The target was a type II toxin-antitoxin system YafQ family toxin from Muribacter muris.

Target sequence: MKGIAPTKDFKRDCAKLGVEIITSKEWGEVFSCLRQGQALPVQYKDHALKNSLRGYRDCHIFSDLVLIYKIENNILYLIRVSSHSDIFG

Starting minibinder sequence: PVFFEDITLEALREILEELEDARRDPSSDERFVIVLRLGEFFYKRPLPEESRRKVQRAFRKLMRRFEDDDDDDDEIDELLAELIRVLLSIAAAQ

Folding the sequences together gives this model.
């Protein structure tokens, strides 16, 4: 990646999740792959979103913890990291 | 890009030097990216519980500054430097 752009909501989500998530293996693997432009391991269920969220991607850090992100012009936009219900509910 | 892949003391020292360089004035987003990269470094190193608590405390202080609508870049930079020094101390003991 040429740059990383966290949103205000993403920063707030991270603060709520706490240090255990930010320093976790799963988060670290996902973040490392994304910032290097590498495909995510299949366990993270990475996929494109549709309709009103077209252009965004969704992956699962844990079964109940979702990262919403976008890659555009080699910039990694970190949009949200929260429970599925917080993002979609 | 290869900084966290290598998990080197040199990479941590380079970030510390950049934070202390008066000519550098990173944005709030850039400071938060440094936090994320330091977390990436941390996960690759299982630590004794005492060392883990020190790192967690330093991270928690930083996260509060980003959440609390913090405008004090100097304080954030001091807390980042504190976290890096804790990580360097732990890596040197291994």
């Amino acid at each position: 990646m040429k740059g990383i752009a966290p949103t205000k909501d993403f920063k707030r989500d991270c603060a709520k999740l706490g240090v255990e998530i930010i320093t976790s293996k799963e988060w670290g693997e996902v973040f490392s792959c994304l910032r290097q432009g590498q495909a995510l391991p299949v366990q993270y269920k990475d996929h494109a979103l549709k309709n009103s969220l077209r252009g965004y991607r969704d992956c699962h850090i844990f079964s109940d913890l979702v990262l919403i992100y976008k890659i555009e012009n080699n910039i990694l936009y970190l949009i949200r990291v929260s429970s599925h219900s917080d993002i979609f509910g | 890009p290869v900084f966290f892949e290598d998990i080197t003391l040199e990479a941590l020292r380079e970030i510390l030097e950049e934070l202390e360089d008066a000519r550098r004035d990173p944005s709030s987003d850039e400071r938060f990216v440094i936090v994320l990269r330091l977390g990436e470094f941390f996960y690759k190193r299982p630590l004794p519980e005492e060392s883990r608590r020190k790192v967690q405390r330093a991270f928690r202080k930083l996260m509060r500054r980003f959440e609390d609508d913090d405008d004090d870049d100097d304080e954030i930079d001091e807390l980042l430097a504190e976290l890096i020094r804790v990580l360097l101390s732990i890596a040197a003991a291994q």

All structures and outcomes described here were computed predictions, and none was tested experimentally.

The first trial introduced p.Phe59Arg + p.Glu67His into the binder's third helix, where Phe59 rested on target Val19 and Thr23, and Glu67 on target Ala15. Predicted binding worsened sharply. Arg59 hydrogen-bonded to the backbone of target Thr23 but left Val19, while His67 kept the old contact. Placing a charge against a nonpolar patch was a plausible cost.

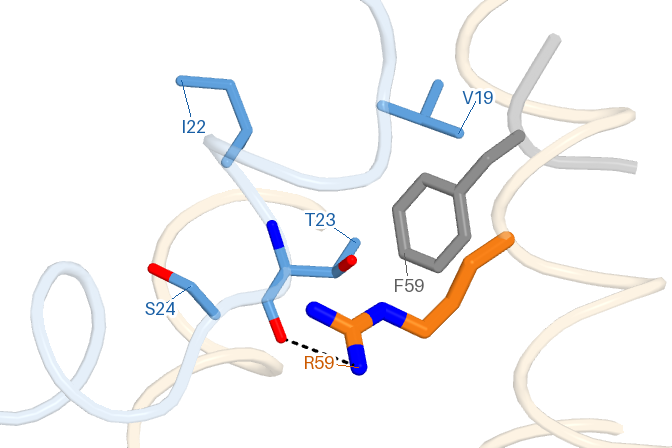
The p.Phe59Arg site, with the old side chain in gray, the new in orange, and target Val19, Ile22, Thr23 and Ser24 in blue. Here and below, any dashes link polar atoms that lie close in one sampled model; some don't hold up in repeat predictions, and the text doesn't count them.

Next came p.Ser28Asn + p.Gly39Ala in the second helix. Ser28 had hydrogen-bonded to target Lys11, and Gly39 had only grazed target Ile22. Relative to the starting design, modelled binding improved, and the pair became the baseline. Asn28 scarcely reached the lysine, but Ala39 settled against the isoleucine, and binder Phe4 gained contacts with target Met1, Lys2 and Arg35. The added methyl group may have filled a small gap while stabilizing the helix.

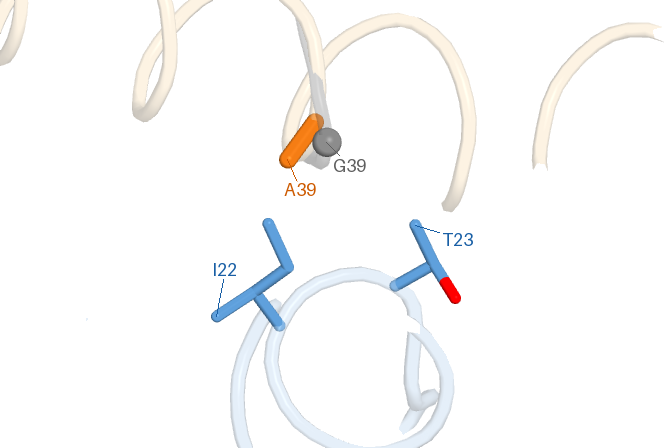
The p.Gly39Ala site beside target Ile22 and Thr23.

The loop mutations p.Asp6Ser + p.Asp69Glu replaced aspartates that formed salt bridges with target Arg35 and Lys11, respectively. What followed was a predicted impairment of binding. Ser6 hardly met the arginine, and Glu69 found no lasting partner despite retaining its charge. Weaker pairing with these basic residues probably contributed.

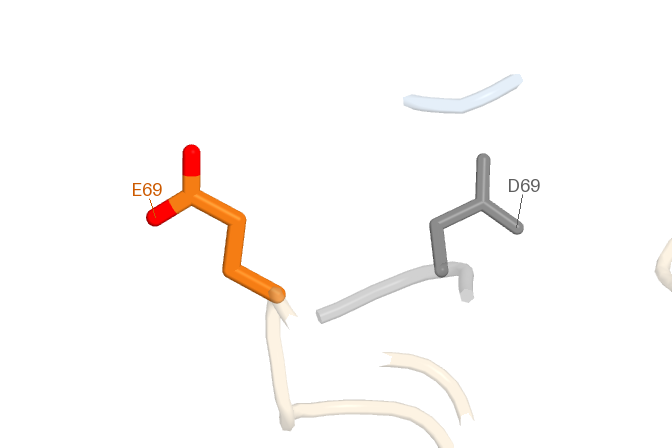
The p.Asp69Glu site, with the old binder laid onto the new pose.

In p.Glu5Asp + p.Ala39Gly, a glutamate at the edge of target Arg35 was shortened, and the alanine against target Ile22 reverted to glycine. In terms of computed binding, this was a step backward from the baseline. Asp5 made no persistent contact and Gly39 only skimmed the isoleucine, which supported a role for the methyl group without isolating it.

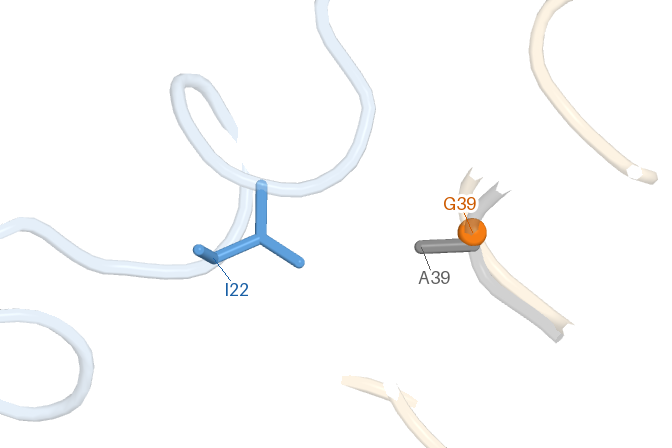
The p.Ala39Gly site beside target Ile22.

The pair p.Phe32Lys + p.Val35Asp replaced a ring seated among target Pro6, Phe10, Lys11 and Cys14, and a valine with no regular target partner. Predicted affinity fell steeply. No reliable binding arrangement emerged, so the new contacts were unknown. A lysine would presumably suit this largely nonpolar site poorly, especially beside the positive charge of target Lys11.

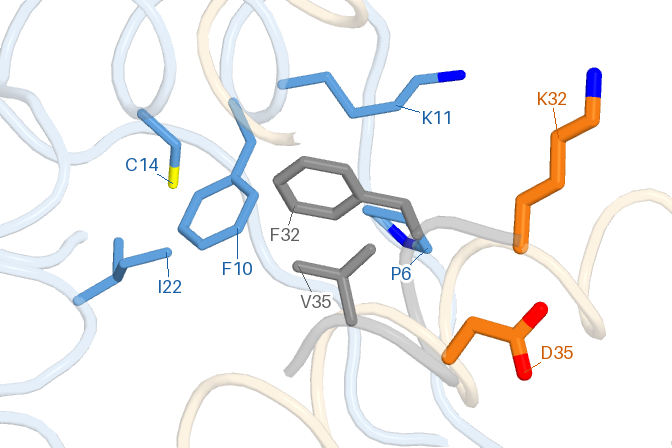
The p.Phe32Lys + p.Val35Asp variant laid onto the earlier pose, with target Pro6, Phe10, Lys11, Cys14 and Ile22.

Hydrophobic residues were exchanged in p.Val33Phe + p.Phe42Leu + p.Phe59Leu. Val33 had touched target Ile4 and Pro6, Phe42 target Thr23, and Phe59 target Val19 and Thr23. Modelled binding worsened. Leu42 kept its partner, but Phe33 lost the proline and Leu59 the threonine, and binder Leu36 parted from target Trp27. Shape therefore appeared to matter even when nonpolar character was conserved.

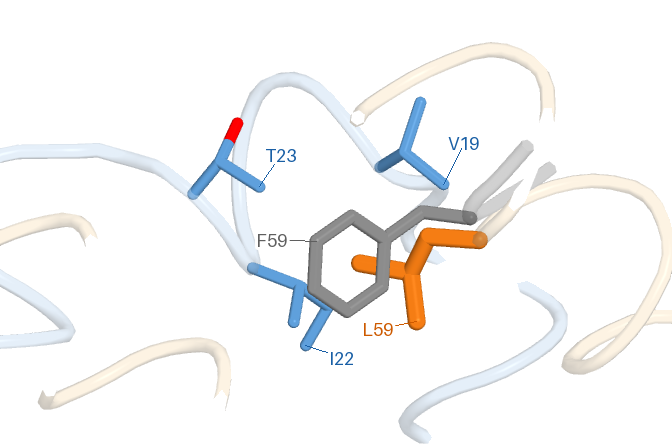
The p.Phe59Leu site with target Val19, Ile22 and Thr23.

The next trial combined p.Ala39Ile + p.Tyr43Phe + p.Glu67Gln. Ala39 had lain against target Ile22, Tyr43 against target Lys25, Gly28 and Glu29, and Glu67 against target Ala15. Relative to the baseline, predicted binding deteriorated. Ile39 added target Thr23, Phe43 traded its former partners for that same threonine, and Gln67 stayed on the alanine. Binder Phe4 lost its contacts, perhaps because extra bulk at position 39 altered how the binder sat.

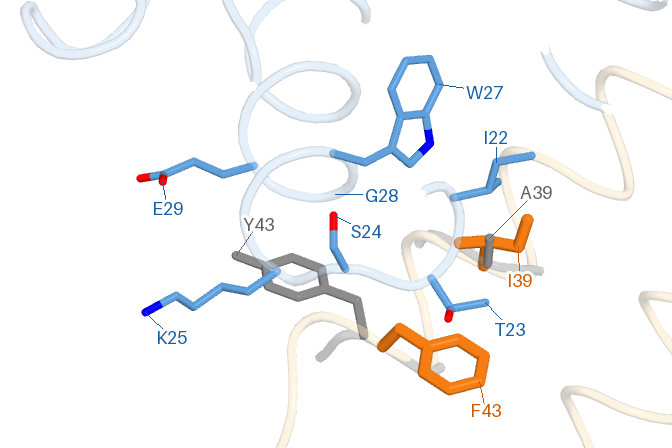
The p.Ala39Ile + p.Tyr43Phe sites near target Ile22, Thr23, Lys25, Gly28 and Glu29.

The binder was then changed by p.Phe32Val + p.Val33Met, at neighbors that together covered target Ile4, Pro6, Phe10, Lys11 and Cys14. A severe impairment of predicted binding followed, and the binder could not be placed with confidence. Valine was probably too small to replace the ring, although the longer methionine may also have interfered.

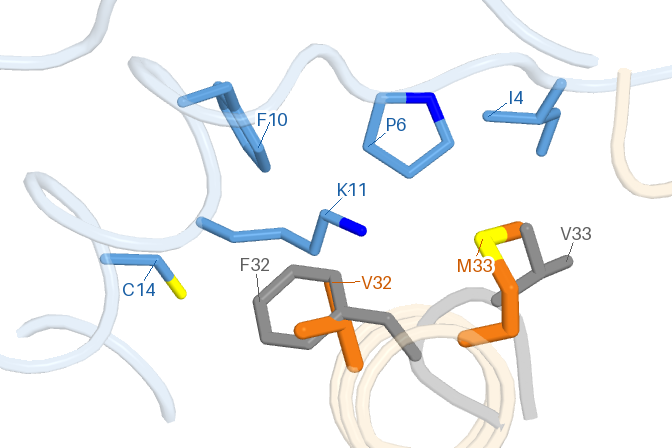
The p.Phe32Val + p.Val33Met sites with target Ile4, Pro6, Phe10, Lys11 and Cys14.

Before p.Phe42Gln + p.Gln56Arg, Phe42 leaned on target Thr23, while Gln56 hydrogen-bonded to that threonine and touched target Val19. In terms of computed binding, the pair was an improvement, and both mutations joined the baseline. Gln42 kept the packing and added a hydrogen bond to the threonine's backbone, while Arg56 retained the valine contact. An amide able to satisfy an exposed backbone group may have explained the gain, though neither mutation was tried alone.

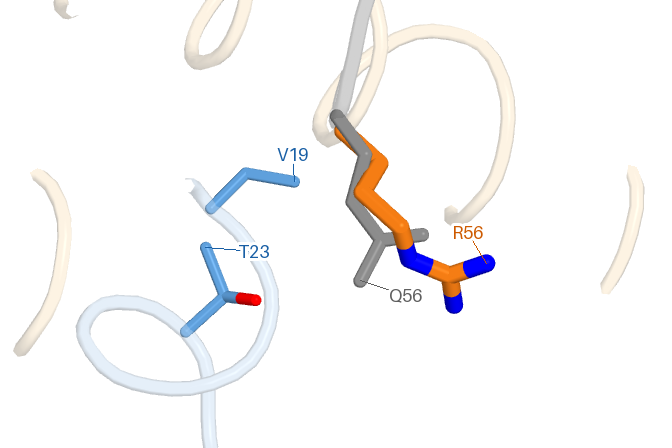
The p.Gln56Arg site with target Val19 and Thr23.

In p.Glu10Asp + p.Arg37Gln + p.Tyr43Ser, the original Glu10 had no stable target contact, Arg37 lay against target Phe31 and Arg35, and Tyr43 covered target Lys25, Gly28 and Glu29. Predicted affinity climbed, and all three mutations were carried forward. Asp10 remained uninvolved, and Gln37 and Ser43 made only glancing contacts, so their packing did not explain the result. Relief of repulsion between binder Arg37 and target Arg35 was a reasonable inference.

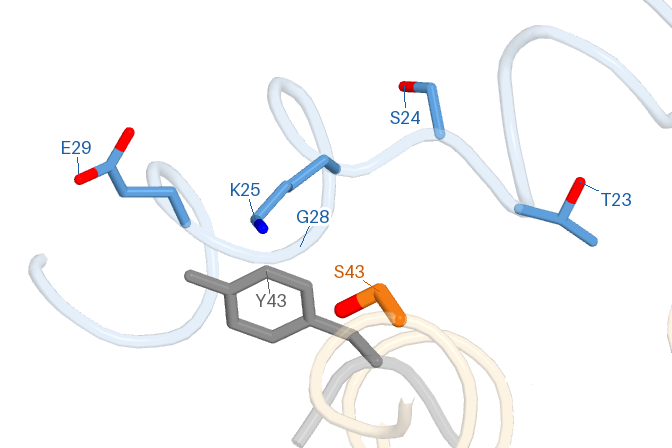
The p.Tyr43Ser site with target Thr23, Ser24, Lys25, Gly28 and Glu29.

The set p.Leu36Arg + p.Lys44Arg + p.Phe59Met altered a leucine against target Trp27 and Phe31, a lysine hydrogen-bonded to target Ser32, and the ring on target Val19 and Thr23. Modelled binding worsened greatly, leaving no dependable picture of the complex. Burying the charge of Arg36 against aromatic residues seemed the likeliest cause, although the other mutations could have contributed.

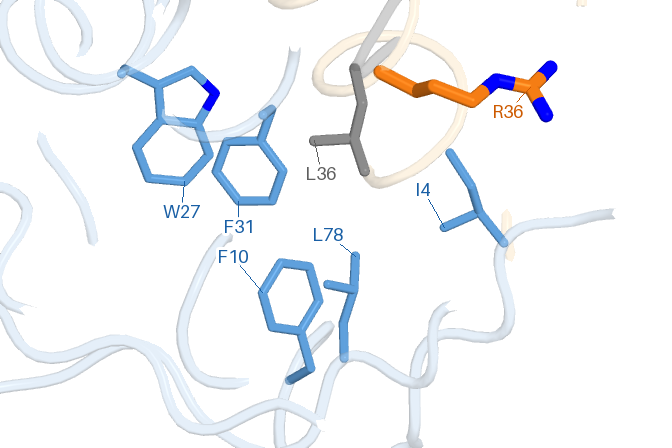
The p.Leu36Arg site with target Ile4, Phe10, Trp27, Phe31 and Leu78.

Next came p.Phe3Ile + p.Phe32Trp + p.Pro48Ser. Phe3 had lain along target Met1 to Ile4, Phe32 had sat among target Pro6, Phe10, Lys11 and Cys14, and Pro48 had no consistent partner. Predicted binding persisted essentially unchanged, and the baseline was retained. Ile3 made only faint contacts, Ser48 stayed uninvolved, and Trp32 kept the lysine and cysteine. The backbone of binder Ser43 gained a hydrogen bond to target Lys25. Another aromatic ring thus seemed tolerable at position 32.

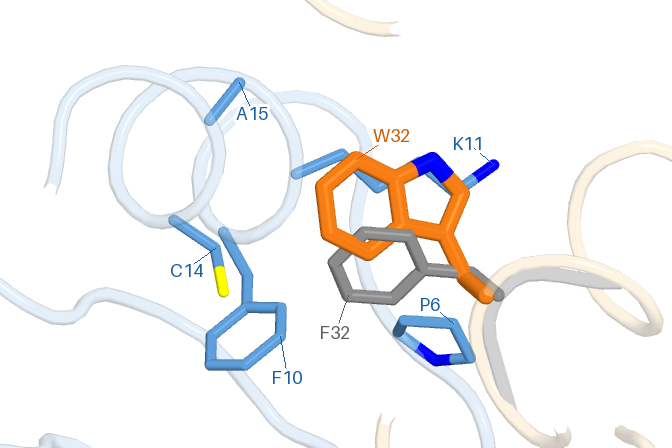
The p.Phe32Trp site with target Pro6, Phe10, Lys11, Cys14 and Ala15.

The mutations p.Phe3Met + p.Asp6Tyr + p.Glu40Met each replaced a partner of target Arg35, which Phe3 held through its backbone and the two acids through salt bridges. What followed was impaired binding in the prediction. The binder shifted, and none of the new residues engaged the arginine. Met40 still lay on target Phe31 and Ser32 but lost the glutamate's hydrogen bond to the serine. Packing apparently could not replace these polar interactions.

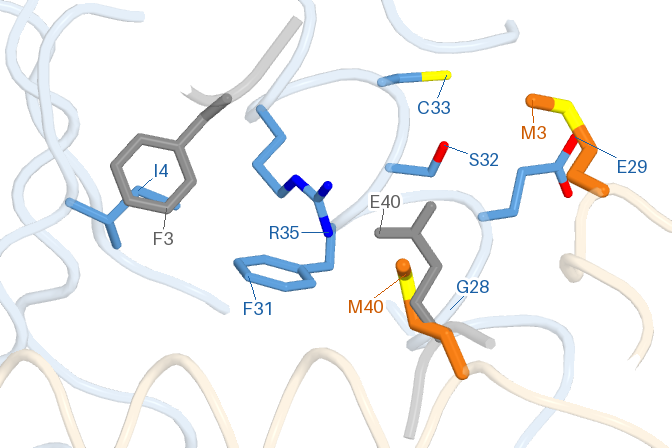
The p.Phe3Met + p.Glu40Met sites near target Ile4, Phe31, Ser32 and Arg35.

The pair p.Leu36Met + p.Lys44Gln changed the leucine on target Trp27 and Phe31, and the lysine that bonded to target Ser32 near Arg35. In terms of computed binding, it was neither a gain nor a loss, and it was not adopted. Met36 kept both aromatic partners and added target Phe10, whereas Gln44 only brushed the serine and binder Asn28 lost a hydrogen bond to target Lys11. A flexible nonpolar chain appeared to be an acceptable substitute for leucine.

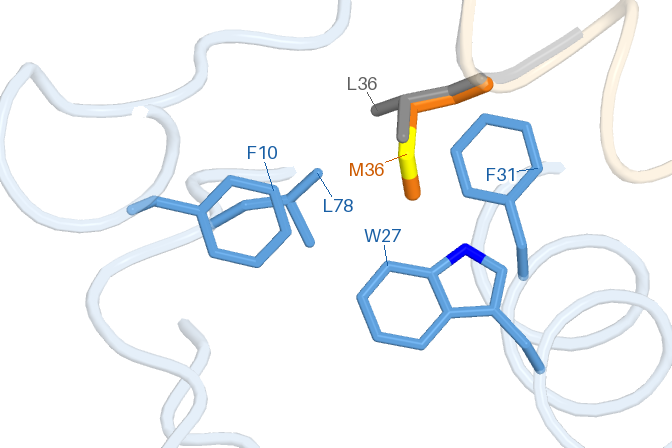
The p.Leu36Met site with target Phe10, Trp27, Phe31 and Leu78.

Before p.Ala39Tyr + p.Glu40Met + p.Glu67Asp, Ala39 touched target Ile22, Glu40 engaged target Phe31, Ser32 and Arg35, and Glu67 met target Ala15. Predicted affinity dropped markedly. Tyr39 reached across target Ile22, Thr23, Ser24, Trp27 and Gly28, Met40 kept only the phenylalanine, and Asp67 remained on the alanine. The binder moved, possibly displaced by the large ring, and the added contacts did not appear to offset that movement and the lost salt bridge.

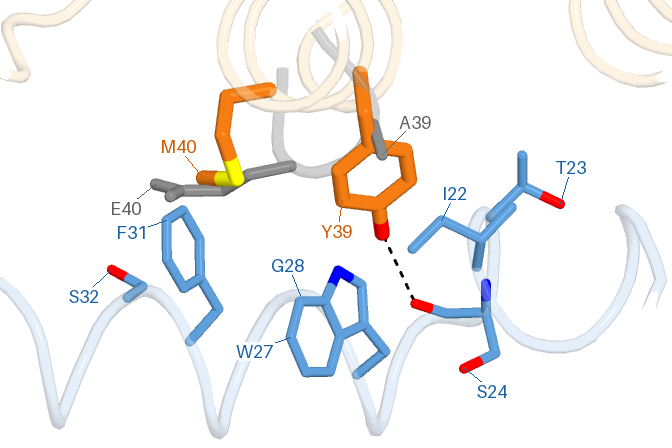
The p.Ala39Tyr + p.Glu40Met sites near target Ile22, Thr23, Trp27, Phe31 and Ser32.

In p.Ala39Ser + p.Asp69Pro, the residues replaced were the alanine on target Ile22 and an aspartate that by then only grazed target Lys8. Modelled binding held, and the baseline stood. Ser39 hydrogen-bonded to the isoleucine's backbone, Pro69 lay against target Lys8, Lys11 and Arg12, and binder Asp70 formed a salt bridge with target Lys8. Serine was probably small enough to fit, exchanging packing for a polar contact.

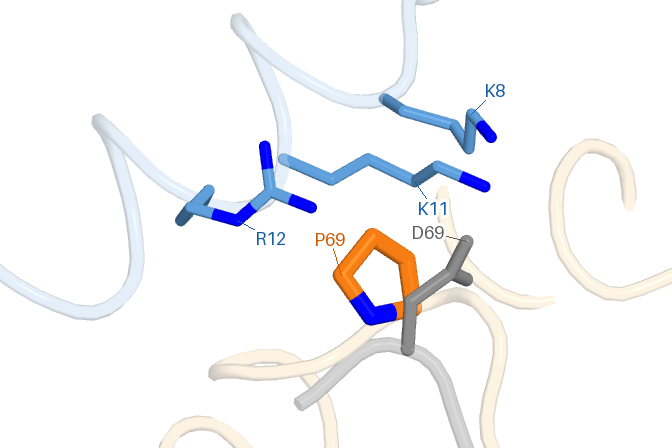
The p.Asp69Pro site with target Lys8, Lys11 and Arg12.

The trial of p.Val33Phe + p.Gln37Asn enlarged the valine on target Ile4 and Pro6 and shortened a glutamine at the fringe of target Phe31. Relative to the baseline, predicted binding deteriorated severely. Phe33 found no stable contact, Asn37 just reached target Arg35, and binder Phe3 came away from target Met1, Lys2 and Gly3. As in the earlier Phe33 variant, the ring may have been too large for the site.

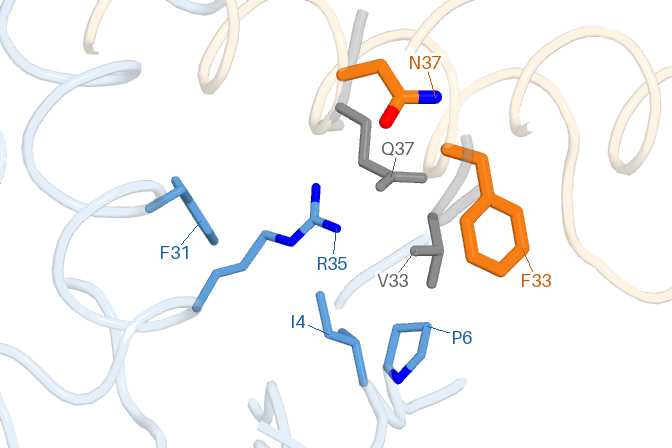
The p.Val33Phe + p.Gln37Asn sites with target Ile4, Pro6, Phe31 and Arg35.

The binder was changed by p.Pro1Asn + p.Asn28Asp, where Pro1 had lightly touched target Met1 and Lys2, and Asn28 had hydrogen-bonded to target Lys11. A predicted impairment of binding followed. Asn1 had no lasting partner, and Asp28 formed no salt bridge with the lysine despite their opposite charges. Binder Phe3 also lost contacts with target Lys2 and Arg35, suggesting a disturbed amino-terminal loop, but the cause remained unclear.

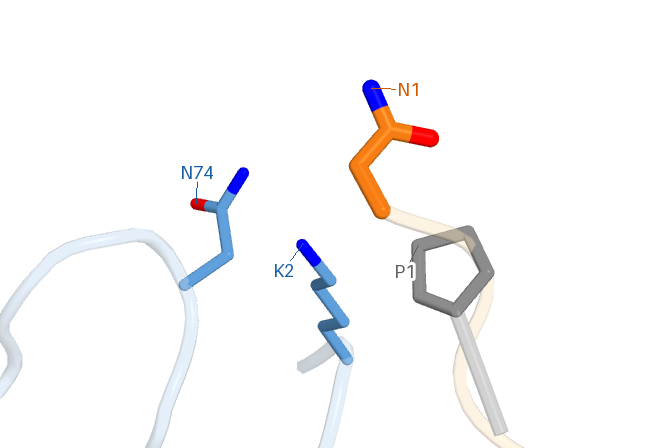
The p.Pro1Asn site with target Lys2 and Asn74, the old binder laid onto the new pose.

The best design overall carried p.Glu10Asp + p.Ser28Asn + p.Arg37Gln + p.Gly39Ala + p.Phe42Gln + p.Tyr43Ser + p.Gln56Arg. Its interface was modelled with confidence, and its predicted binding was far better than that of the starting design.

Final sequence: PVFFEDITLDALREILEELEDARRDPSNDERFVIVLQLAEFQSKRPLPEESRRKVRRAFRKLMRRFEDDDDDDDEIDELLAELIRVLLSIAAAQ

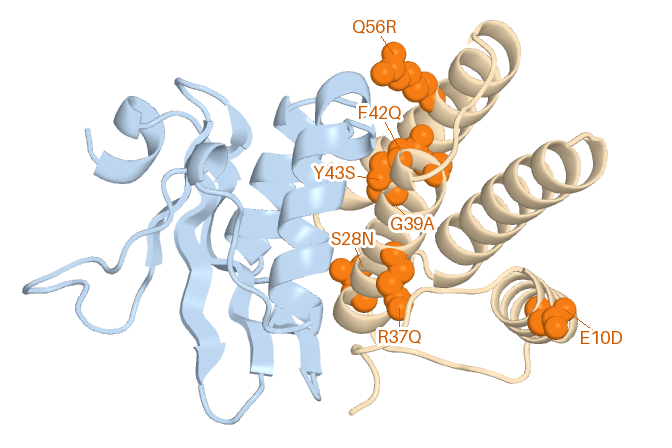
The whole final complex, with the target in pale blue, the binder in pale orange, and side chains differing from the start as orange spheres.

Although combined mutations left individual contributions uncertain, the predictions favored a closely fitted nonpolar core on the binder's second helix. It comprised an aromatic residue at position 32 against target Lys11 and Cys14, a compact valine at 33 against target Ile4 and Pro6, leucine or methionine at 36 against target Trp27 and Phe31, and a small alanine, or alternatively serine, at 39 beside target Ile22. On the third helix, phenylalanine was preferred at 59, over target Val19 and Thr23.

Around that core, the predictions favored acids at binder positions 6 and 40 to pair with target Arg35, a neutral glutamine at 37 nearby, and hydrogen-bonding side chains at 28 for target Lys11 and at 42 and 56 for target Thr23. They disfavored positive charge at 32, 36 or 59, loss of the ring at 32, bulk at 33 or 39, and removal of the salt bridges to target Arg35.